Changing a minibinder against the small ribosomal subunit protein bS6

The target is small ribosomal subunit protein bS6 from Candidatus Roizmanbacteria, a component of the bacterial ribosome; the chain used here may be only one domain of it. The binder is a minibinder of 63 residues.

Target sequence: MSTFEFTFLVDDQKSIKAVEDILALYKGKKVTEESLGKRLLEYPIDKKTSAEYFVWQIELDKASVKEFKQKLNFDKVVMRYLLLQKNLKKTLKKAK

Starting binder sequence: SVAEIFEKLGYVMSEELKERFKKIMADEYKKFKPEKESEVRIVMIELLDTNPEFKELYEEMQQ

Here is the predicted structure of the unmutated complex.
């Protein structure tokens, strides 16, 4: 299990459940969640001019990342996303 | 700066990759002075759509 920062954009609240379901499908866990709110986009995405931005910390097996991404892309559950591994162990040490 | 905030986000990657990401973001957003981590995340999402070099770099890092 590794920790990832999962930043994603949706325009429909139903998409959040779909993301949660896909994460669970690959045995990932949501550690924290944060909404950055609904924001005007600097440019249209899929003809939308606003989206709600989420930043989750998730735990996911590194071997499952490829399939997790493929499922997100295939089902088109989010408008855009970033999935980046975080170094929480080093971050926690620095916080002290 | 974009570079300082990106470093504080604590992503796992080589120092070479960090420098490449920082350079692309700085070149694309020379006048942008983010104050928050969220603003840098928003910039990165924009670059995935608008900068092929950034997208290729992101995909390289994912391997």
């Amino acid at each position: 299990m590794s920790t990832f920062e999962f930043t994603f954009l949706v325009d429909d609240q139903k998409s959040i459940k779909a993301v949660e379901d896909i994460l669970a499908l690959y045995k990932g866990k949501k550690v924290t969640e944060e909404s950055l709110g609904k924001r005007l986009l600097e440019y249209p995405i899929d003809k939308k001019t606003s989206a709600e931005y989420f930043v989750w910390q998730i735990e996911l097996d590194k071997a499952s990342v490829k399939e997790f991404k493929q499922k997100l892309n295939f089902d088109k559950v989010v408008m855009r996303y970033l999935l980046l591994q975080k170094n929480l162990k080093k971050t926690l040490k620095k916080a002290k | 700066s974009v570079a300082e905030i990106f470093e504080k986000l604590g992503y796992v990657m080589s120092e070479e990759l960090k420098e490449r990401f920082k350079k692309i973001m700085a070149d694309e957003y020379k006048k942008f002075k983010p104050e928050k981590e969220s603003e840098v995340r928003i910039v990165m999402i924009e670059l995935l759509d608008t900068n092929p070099e950034f997208k290729e770099l992101y995909e390289e890092m994912q391997q």

Every structure and every outcome described here comes from computation, and nothing has been measured in an assay.

The site on the target is mostly β-strand. Its greasy part is made of target residues F8, L9, L36, V55, L82, L83 and L84, with Y53 and Y81 adding aromatic surface. Charged residues sit among them: E5, E34 and E42 are acidic, while K69, R39, R80 and K86 are basic. A binder therefore meets a nonpolar surface dotted with charges of both signs.

In the starting model, the binder's third helix supplies most of the contacts. I42, M44, I45 and L48 offer nonpolar side chains, R41 forms a salt bridge with target E5, and D49 forms one with target R80. Near the binder's N-terminus, L9, G10 and V12 make backbone hydrogen bonds to target residues 85 to 87, and Y11 reaches E5. On the fourth helix, Y58 and Q62 each use their side chain to hydrogen bond to the backbone of target L83.

1. The first variant is Y11A+I45T, made on the starting design. Against that design it is predicted to lose on affinity. Y11, in a loop, had hydrogen bonded to target E5 and packed against E5, L84 and K86; A11 touches only L92. I45, on the third helix, had rested on T7, L9, Y53 and L82, whereas T45 meets T7 and R80. The whole pose also shifts, and the backbone hydrogen bonds from G10 to N87 and from V12 to Q85 disappear. Both replacements shrink nonpolar contact, which probably contributes, but the pair cannot be separated. The starting design remains the current lead.

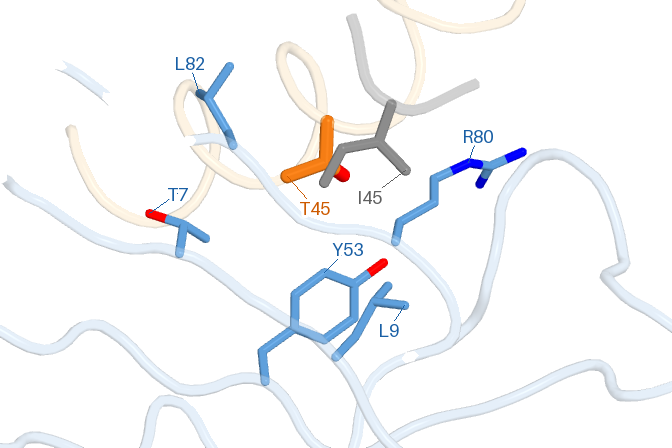
Close-up of the I45T replacement, with the old side chain in gray, the new one in orange and target residues T7, L9, Y53, R80 and L82 in blue. Here and below, any dashes link polar atoms that lie close in one sampled model; the text follows the consensus of the predictions, so the two can differ.

2. Next comes I45P+E46N, two neighbors on the third helix. The pair is predicted to render the binder neither more nor less potent at binding the target. P45 keeps contact with target L9 and L82 but gives up T7 and Y53. E46 had sat close to target E42, acid facing acid; N46 instead hydrogen bonds to E42 and also touches Y43. Removing that like-charge pair may offset what the smaller contact at position 45 costs, though this is only a guess from a combined change. The starting design stays the current lead.

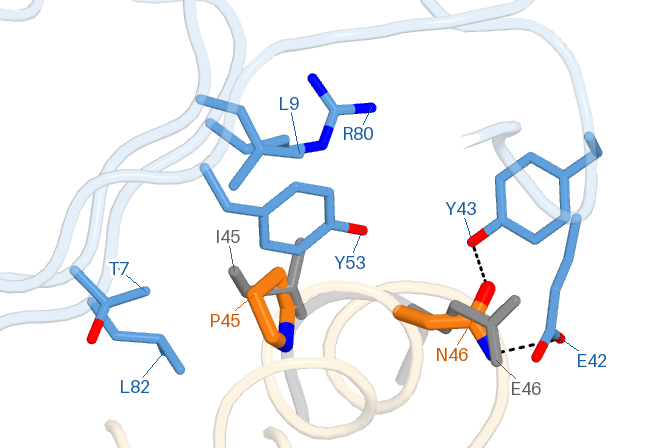
Close-up of I45P and E46N, with target residues T7, L9, E42, Y43, Y53, R80 and L82.

3. The variant E37L+S38N changes two residues at the start of the third helix. Binding-wise, it is predicted to be improved, by a plain margin. S38 had only packed against target L36; N38 keeps that contact and adds a hydrogen bond to target E34. Residue 37 has no steady contact with the target either as glutamate or as leucine. The longer, polar asparagine side chain plausibly helps by engaging E34, but the contribution of E37L is unknown. Both replacements are carried forward in the new current lead.

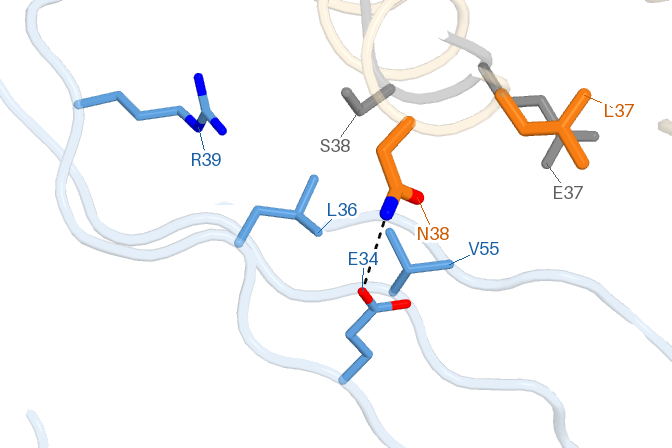
Close-up of S38N and E37L, with target residues E34, L36, R39 and V55.

4. Y29F+L47A alters one residue on the second helix and one on the third. Binding of the target by this binder is predicted to improve again, plainly. Neither position touches the target before or after the change. The differences appear elsewhere: binder I45 now also reaches target F8 and R80, and binder E46 gains a hydrogen bond to target Y53. These new contacts fit the result, but they do not show how two residues away from the interface bring it about, or which of them matters. Both replacements enter the current lead.

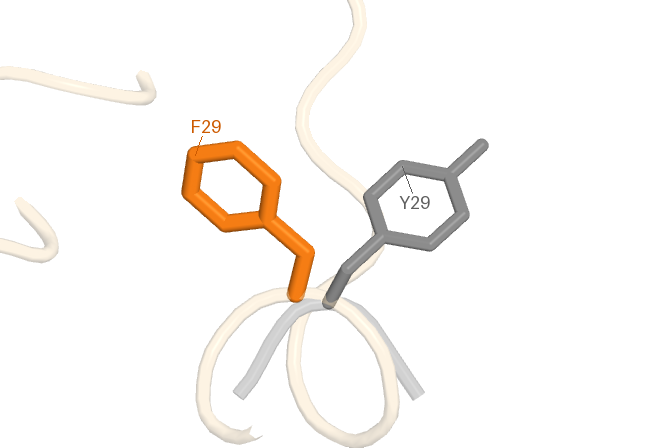
Close-up of Y29F, where no target residue lies close enough to be drawn.

5. The variant I42F+I45Y puts aromatic rings at two positions on the third helix. Its consequences for binding are large: binding is predicted to worsen greatly. F42 retains I42's contacts with target L36, R39 and Y53. Y45 keeps L9, Y53 and R80 but loses T7, F8, Y81 and L82. The pose shifts as well, so that V12 exchanges its backbone hydrogen bond to Q85 for ones to K86 and L88, and G10 loses its bond to N87. Tyrosine is bulkier and more polar than isoleucine, and may not fit the place I45 occupies; the share due to I42F is unresolved. The current lead is unchanged.

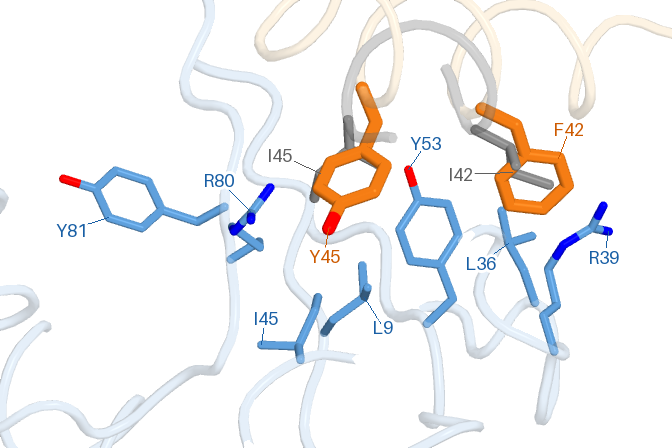
Close-up of I45Y and I42F, with target residues L9, L36, R39, I45, Y53, R80 and Y81.

6. K36S replaces a loop lysine just before the third helix. Against the current lead, this variant is predicted to win on affinity, by a plain margin. Residue 36 makes no steady contact with the target as lysine or as serine. The only listed difference at the interface is a small loss, as binder D49 no longer packs against target R80, although their salt bridge remains. The contacts therefore do not explain the gain. K36S joins the current lead, which now carries Y29F, K36S, E37L, S38N and L47A.

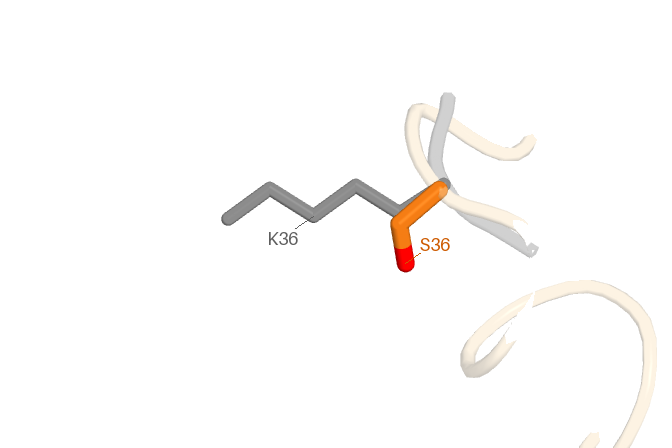
Close-up of K36S, where no target residue lies close enough to be drawn.

7. L9A+Y11A trims two side chains near the binder's N-terminus. It is predicted to render the binder far less potent at binding the target. L9 had made a backbone hydrogen bond to target K86; A9 lacks it and has only marginal contact with E5 and K86. A11 still touches L84 but loses the tyrosine's hydrogen bond to E5 and its packing on E5 and K86. Elsewhere, K31 gains a salt bridge with target E42, and E46 hydrogen bonds to E42's backbone. These gains evidently do not compensate in the prediction, perhaps because too much side chain has been removed at once. The current lead stands.

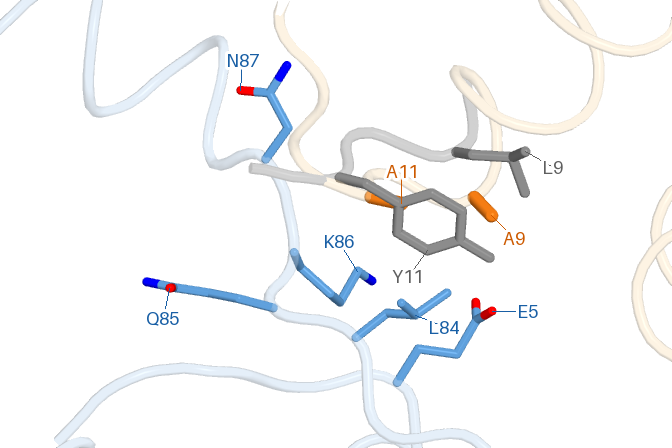
Close-up of Y11A and L9A, with target residues E5, L84, Q85, K86 and N87.

8. I42V+F54H touches the third and fourth helices. Binding-wise, the variant is predicted to be impaired. V42, one carbon shorter than isoleucine, keeps target R39 and Y53 but loses L36. F54 had packed on target L82, and H54 has no steady contact. Nearby Y58 also loses its packing on L82 and L84 and its hydrogen bond to the backbone of L83, while Q62 gains packing on L82 and L83. The more polar histidine is probably a poor substitute beside leucine, but I42V may share the blame. The current lead is kept.

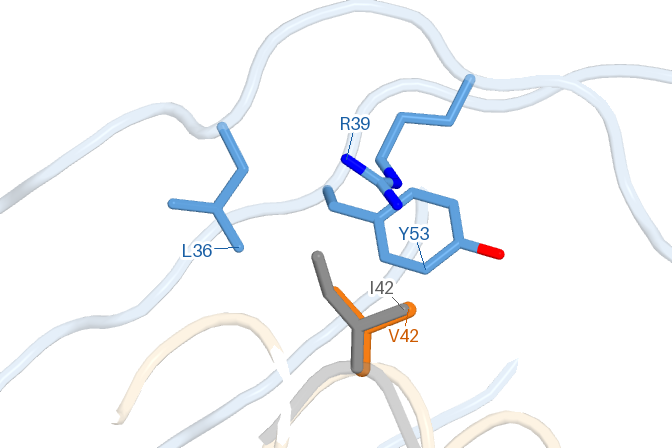
Close-up of I42V, with target residues L36, R39 and Y53.

9. R41Q removes a positive charge from the third helix. Binding of the target by this binder is predicted to deteriorate sharply. R41 forms a salt bridge with target E5 and packs on E5 and V55, although it also sits near the like-charged K86. Q41 keeps both packing contacts and hydrogen bonds to E5, and it even relieves the closeness to K86. What it cannot supply is the charge, and the missing attraction to E5 is the likely reason for the loss. The current lead retains R41.

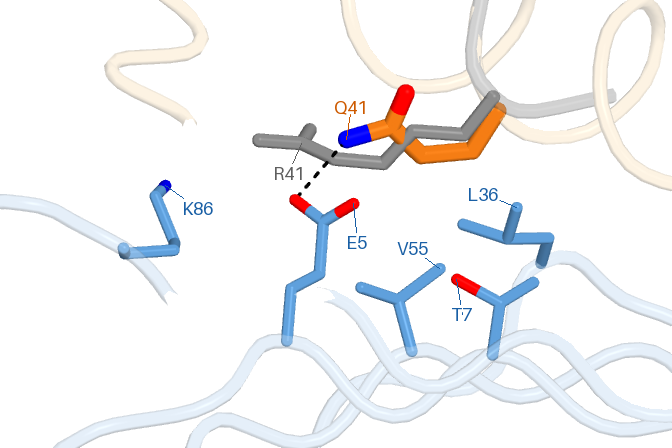
Close-up of R41Q, with target residues E5, T7, L36, V55 and K86.

10. R41M puts an uncharged, nonpolar side chain at the same position. Here too binding is predicted to worsen by a large margin. M41 turns to target T7 and L82 and abandons E5 and V55. Other contacts go with it: the backbone hydrogen bond from L9 to K86, the hydrogen bond from Y11 to E5, and the contact between I45 and F8. Methionine has length and grease but nothing to pair with an acid, which again suggests that charge matters here. R41 stays in the current lead.

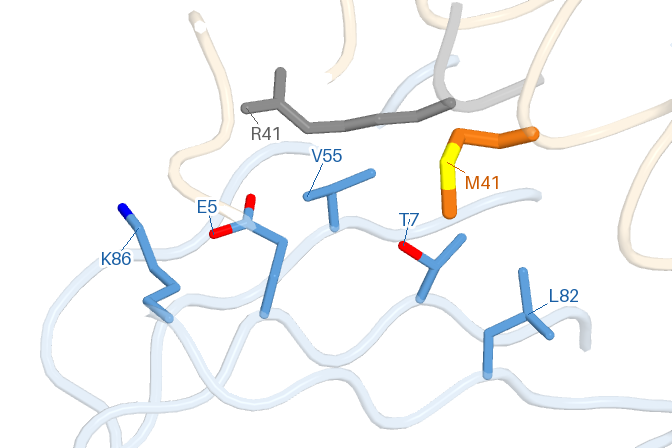
Close-up of R41M, with target residues E5, T7, V55, L82 and K86.

11. I45Q tests a polar side chain at position 45 by itself. Against the current lead, the variant is predicted to lose on affinity. Q45 gains hydrogen bonds to T7, through both its side chain and its backbone, and a backbone hydrogen bond to R80. It still packs on L9, Y53, R80, Y81 and L82, but F8 is lost, and so is the neighboring hydrogen bond from E46 to Y53. The extra hydrogen bonds probably do not repay the cost of burying a polar amide among nonpolar neighbors. The current lead keeps I45.

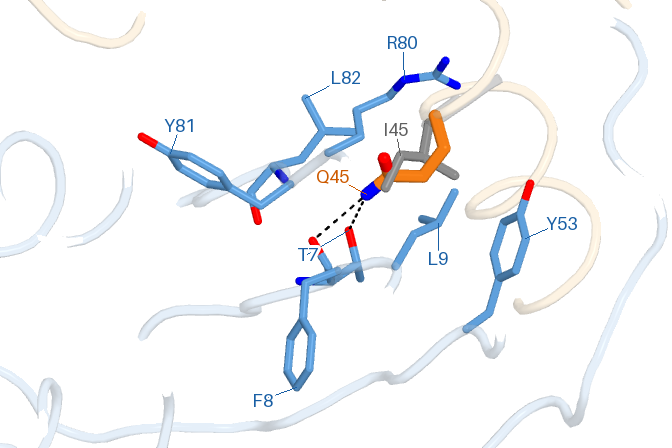
Close-up of I45Q, with target residues T7, F8, L9, Y53, R80, Y81 and L82.

12. E46P replaces the next residue along the helix. It is predicted to render the binder much less potent at binding the target. In the current lead, E46 hydrogen bonds to target Y53; P46 has no steady contact with the target, and I45 loses F8 as well. Proline's side chain has no polar group with which to replace the lost hydrogen bond, which is a reasonable partial explanation. E46 remains in the current lead.

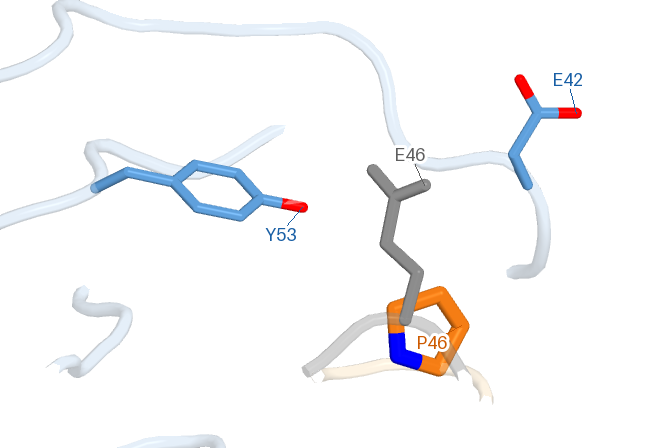
Close-up of E46P, with target residues E42 and Y53.

13. Y11F+I42S combines a loss of polarity in the loop with a loss of grease on the third helix. Binding-wise, the variant is predicted to be badly impaired. F11 still packs on target E5, L84 and K86 but no longer hydrogen bonds to E5. S42 holds on to Y53 alone, losing L36 and R39. Contact between I45 and F8 also goes, while D49 gains packing on R80. Serine is small and polar, so it probably fills the place of isoleucine poorly, but the damage cannot be divided between the two replacements. The current lead is unchanged.

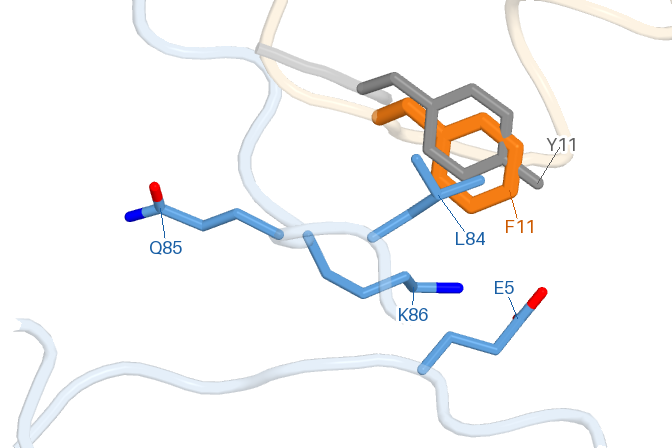
Close-up of Y11F, with target residues E5, L84, Q85 and K86.

14. I42R+Y58L changes the third and fourth helices. Binding of the target is predicted to deteriorate, plainly but not drastically. R42 packs on target R39 and Y53, yet it places one positive charge near another at R39 and loses L36. L58 keeps L82 but gives up L84 and the hydrogen bond to L83's backbone; Q62 loses its own hydrogen bond there too. Charge repulsion at R39 is a likely handicap, though Y58L may matter as much. The current lead keeps I42 and Y58.

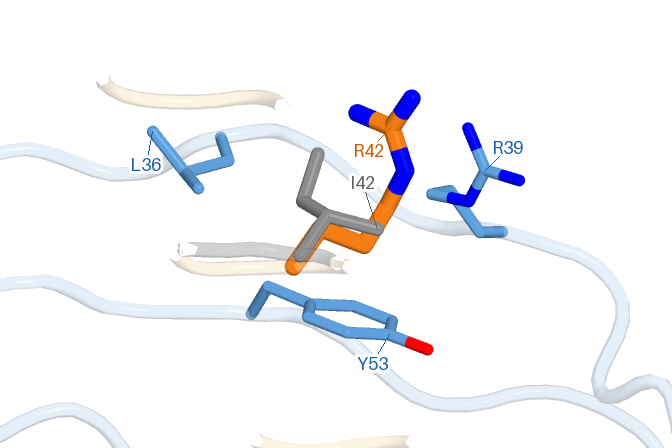
Close-up of I42R, with target residues L36, R39 and Y53.

15. Y58F removes a single hydroxyl group from the fourth helix. The consequence for binding is predicted to be large, and binding worsens. F58 packs on target L82 and L84 just as Y58 does, and D49 even gains packing on R80. The one listed loss is the hydrogen bond from residue 58 to the backbone of L83. With the ring retained, that lost polar contact is the most plausible cause. Y58 stays in the current lead.

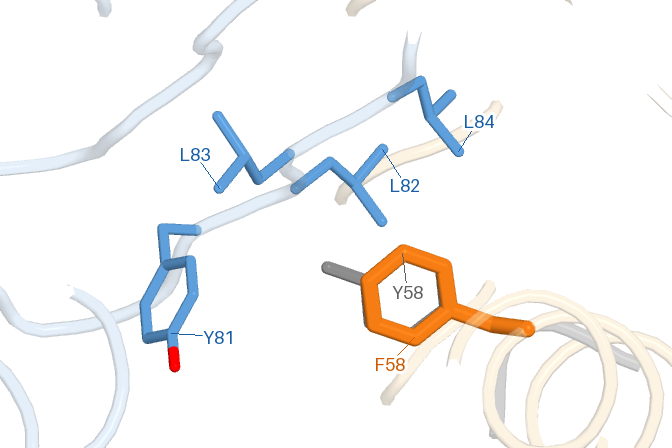
Close-up of Y58F, with target residues Y81, L82, L83 and L84.

16. Y11L+F54K replaces two aromatic residues. Against the current lead, the variant is predicted to lose on affinity by a wide margin. L11 touches only target L84, without the hydrogen bond to E5 or the packing on E5 and K86. K54 has no steady contact where F54 had met L82. Y58 loses L84 and its bond to the backbone of L83, and Q62 loses its hydrogen bond to K69. New contacts from F32 to E42 and from E46 to Y53 do not offset this in the prediction. A charged lysine probably suits the nonpolar surroundings of L82 poorly, but Y11L is not separated from it. The current lead stands.

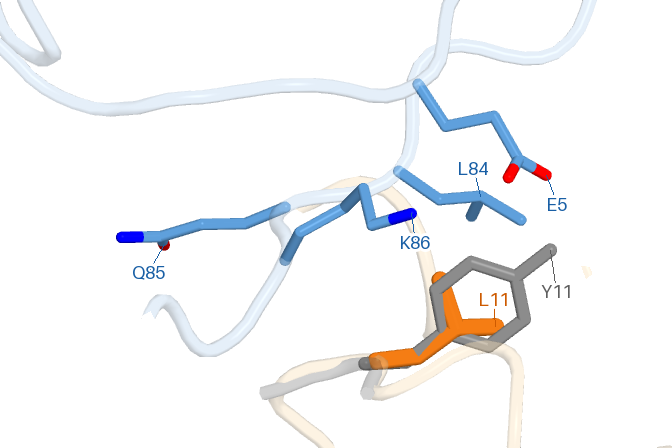
Close-up of Y11L, with target residues E5, L84, Q85 and K86.

17. R41H+D49Q alters both salt-bridging positions on the third helix. It is predicted to render the binder far less potent at binding the target. H41 still packs on E5 and V55 and hydrogen bonds to E5, and Q49 both hydrogen bonds to and packs on target R80. Contact therefore persists at both places, but each salt bridge is gone, as is I45's contact with F8. Histidine is mostly uncharged at neutral pH and glutamine always is, so weaker charge pairing is the likely theme, with the two shares unknown. The current lead is retained.

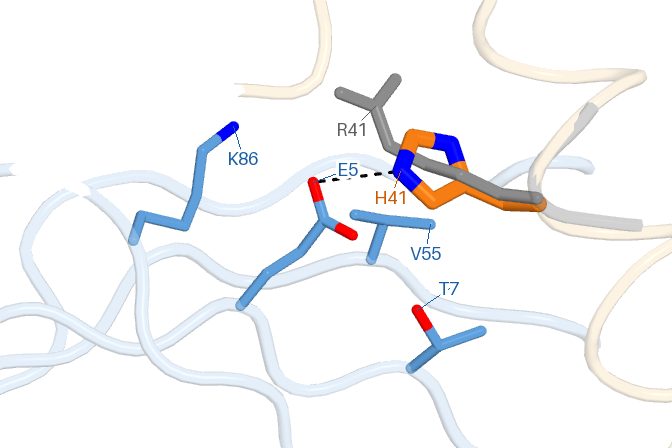
Close-up of R41H, with target residues E5, T7, V55 and K86.

18. R41T shortens the side chain at position 41 and removes its charge. Binding-wise, the variant is predicted to be severely impaired. T41 touches only target T7, so the salt bridge to E5 and the packing on E5 and V55 all vanish. V12 also loses contact with N87, and I45 loses F8. Threonine is too short and has no charge to take over arginine's role opposite E5, which probably accounts for much of the loss. The current lead is left as it was.

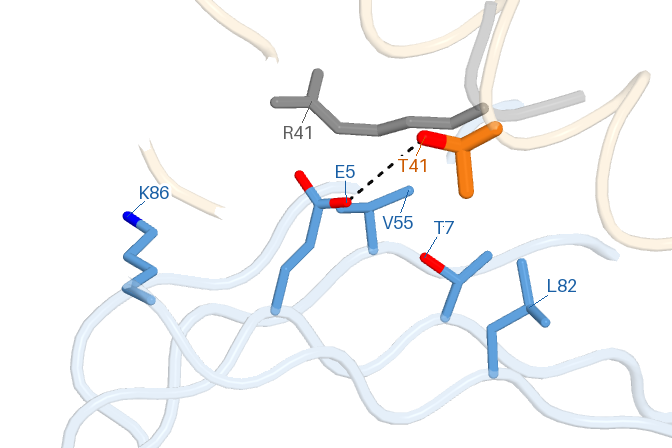
Close-up of R41T, with target residues E5, T7, V55, L82 and K86.

The overall best is therefore the design carrying Y29F, K36S, E37L, S38N and L47A, which is predicted to bind far better than the starting design.

Final binder sequence: SVAEIFEKLGYVMSEELKERFKKIMADEFKKFKPESLNEVRIVMIEALDTNPEFKELYEEMQQ

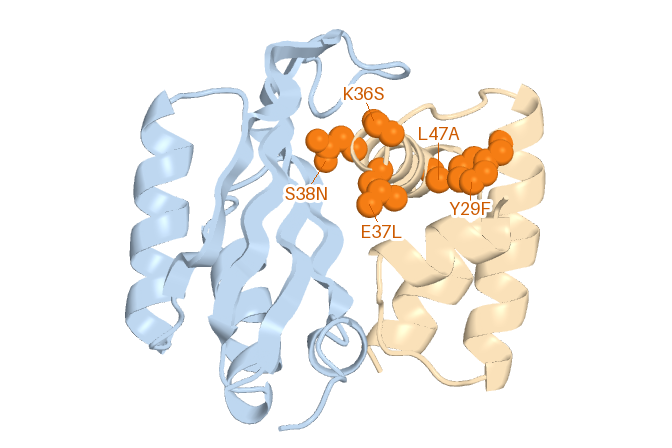
The whole final complex, with the target in pale blue, the binder in pale orange and the side chains that differ from the start shown as orange spheres.

For this target, the predictions favor a binder that matches nonpolar surface with nonpolar side chains and meets the surrounding charges with specific polar partners. Position 41 gives the clearest lesson. It favors arginine opposite target E5: glutamine, methionine and threonine each fare far worse alone, and histidine does so alongside D49Q. A hydrogen bond to E5 without a full charge does not appear to be enough.

Position 58 favors tyrosine, whose ring covers L82 and L84 while its hydroxyl group allows a hydrogen bond to the backbone of L83. Position 45 favors isoleucine among T7, F8, L9 and L82. Glutamine is worse there by itself, and threonine and tyrosine are worse in pairs, although proline held level when paired with E46N on the starting design. At position 46, glutamate can serve Y53, and proline is best avoided; asparagine was tried only in that level pair.

Other lessons are less certain because the replacements came in pairs. Position 42 seems to want a nonpolar side chain the size of isoleucine beside L36, R39 and Y53, and Y11 seems worth keeping for E5, L84 and K86. F54 appears to suit L82 better than histidine or lysine does. Asparagine at position 38 is favored for its reach to E34, with E37L alongside it.

Finally, three of the five replacements in the final design, Y29F, K36S and L47A, came in with gains yet touch nothing on the target, and E37L is equally remote. Residues outside the interface deserve attention too, even when the contacts cannot say why.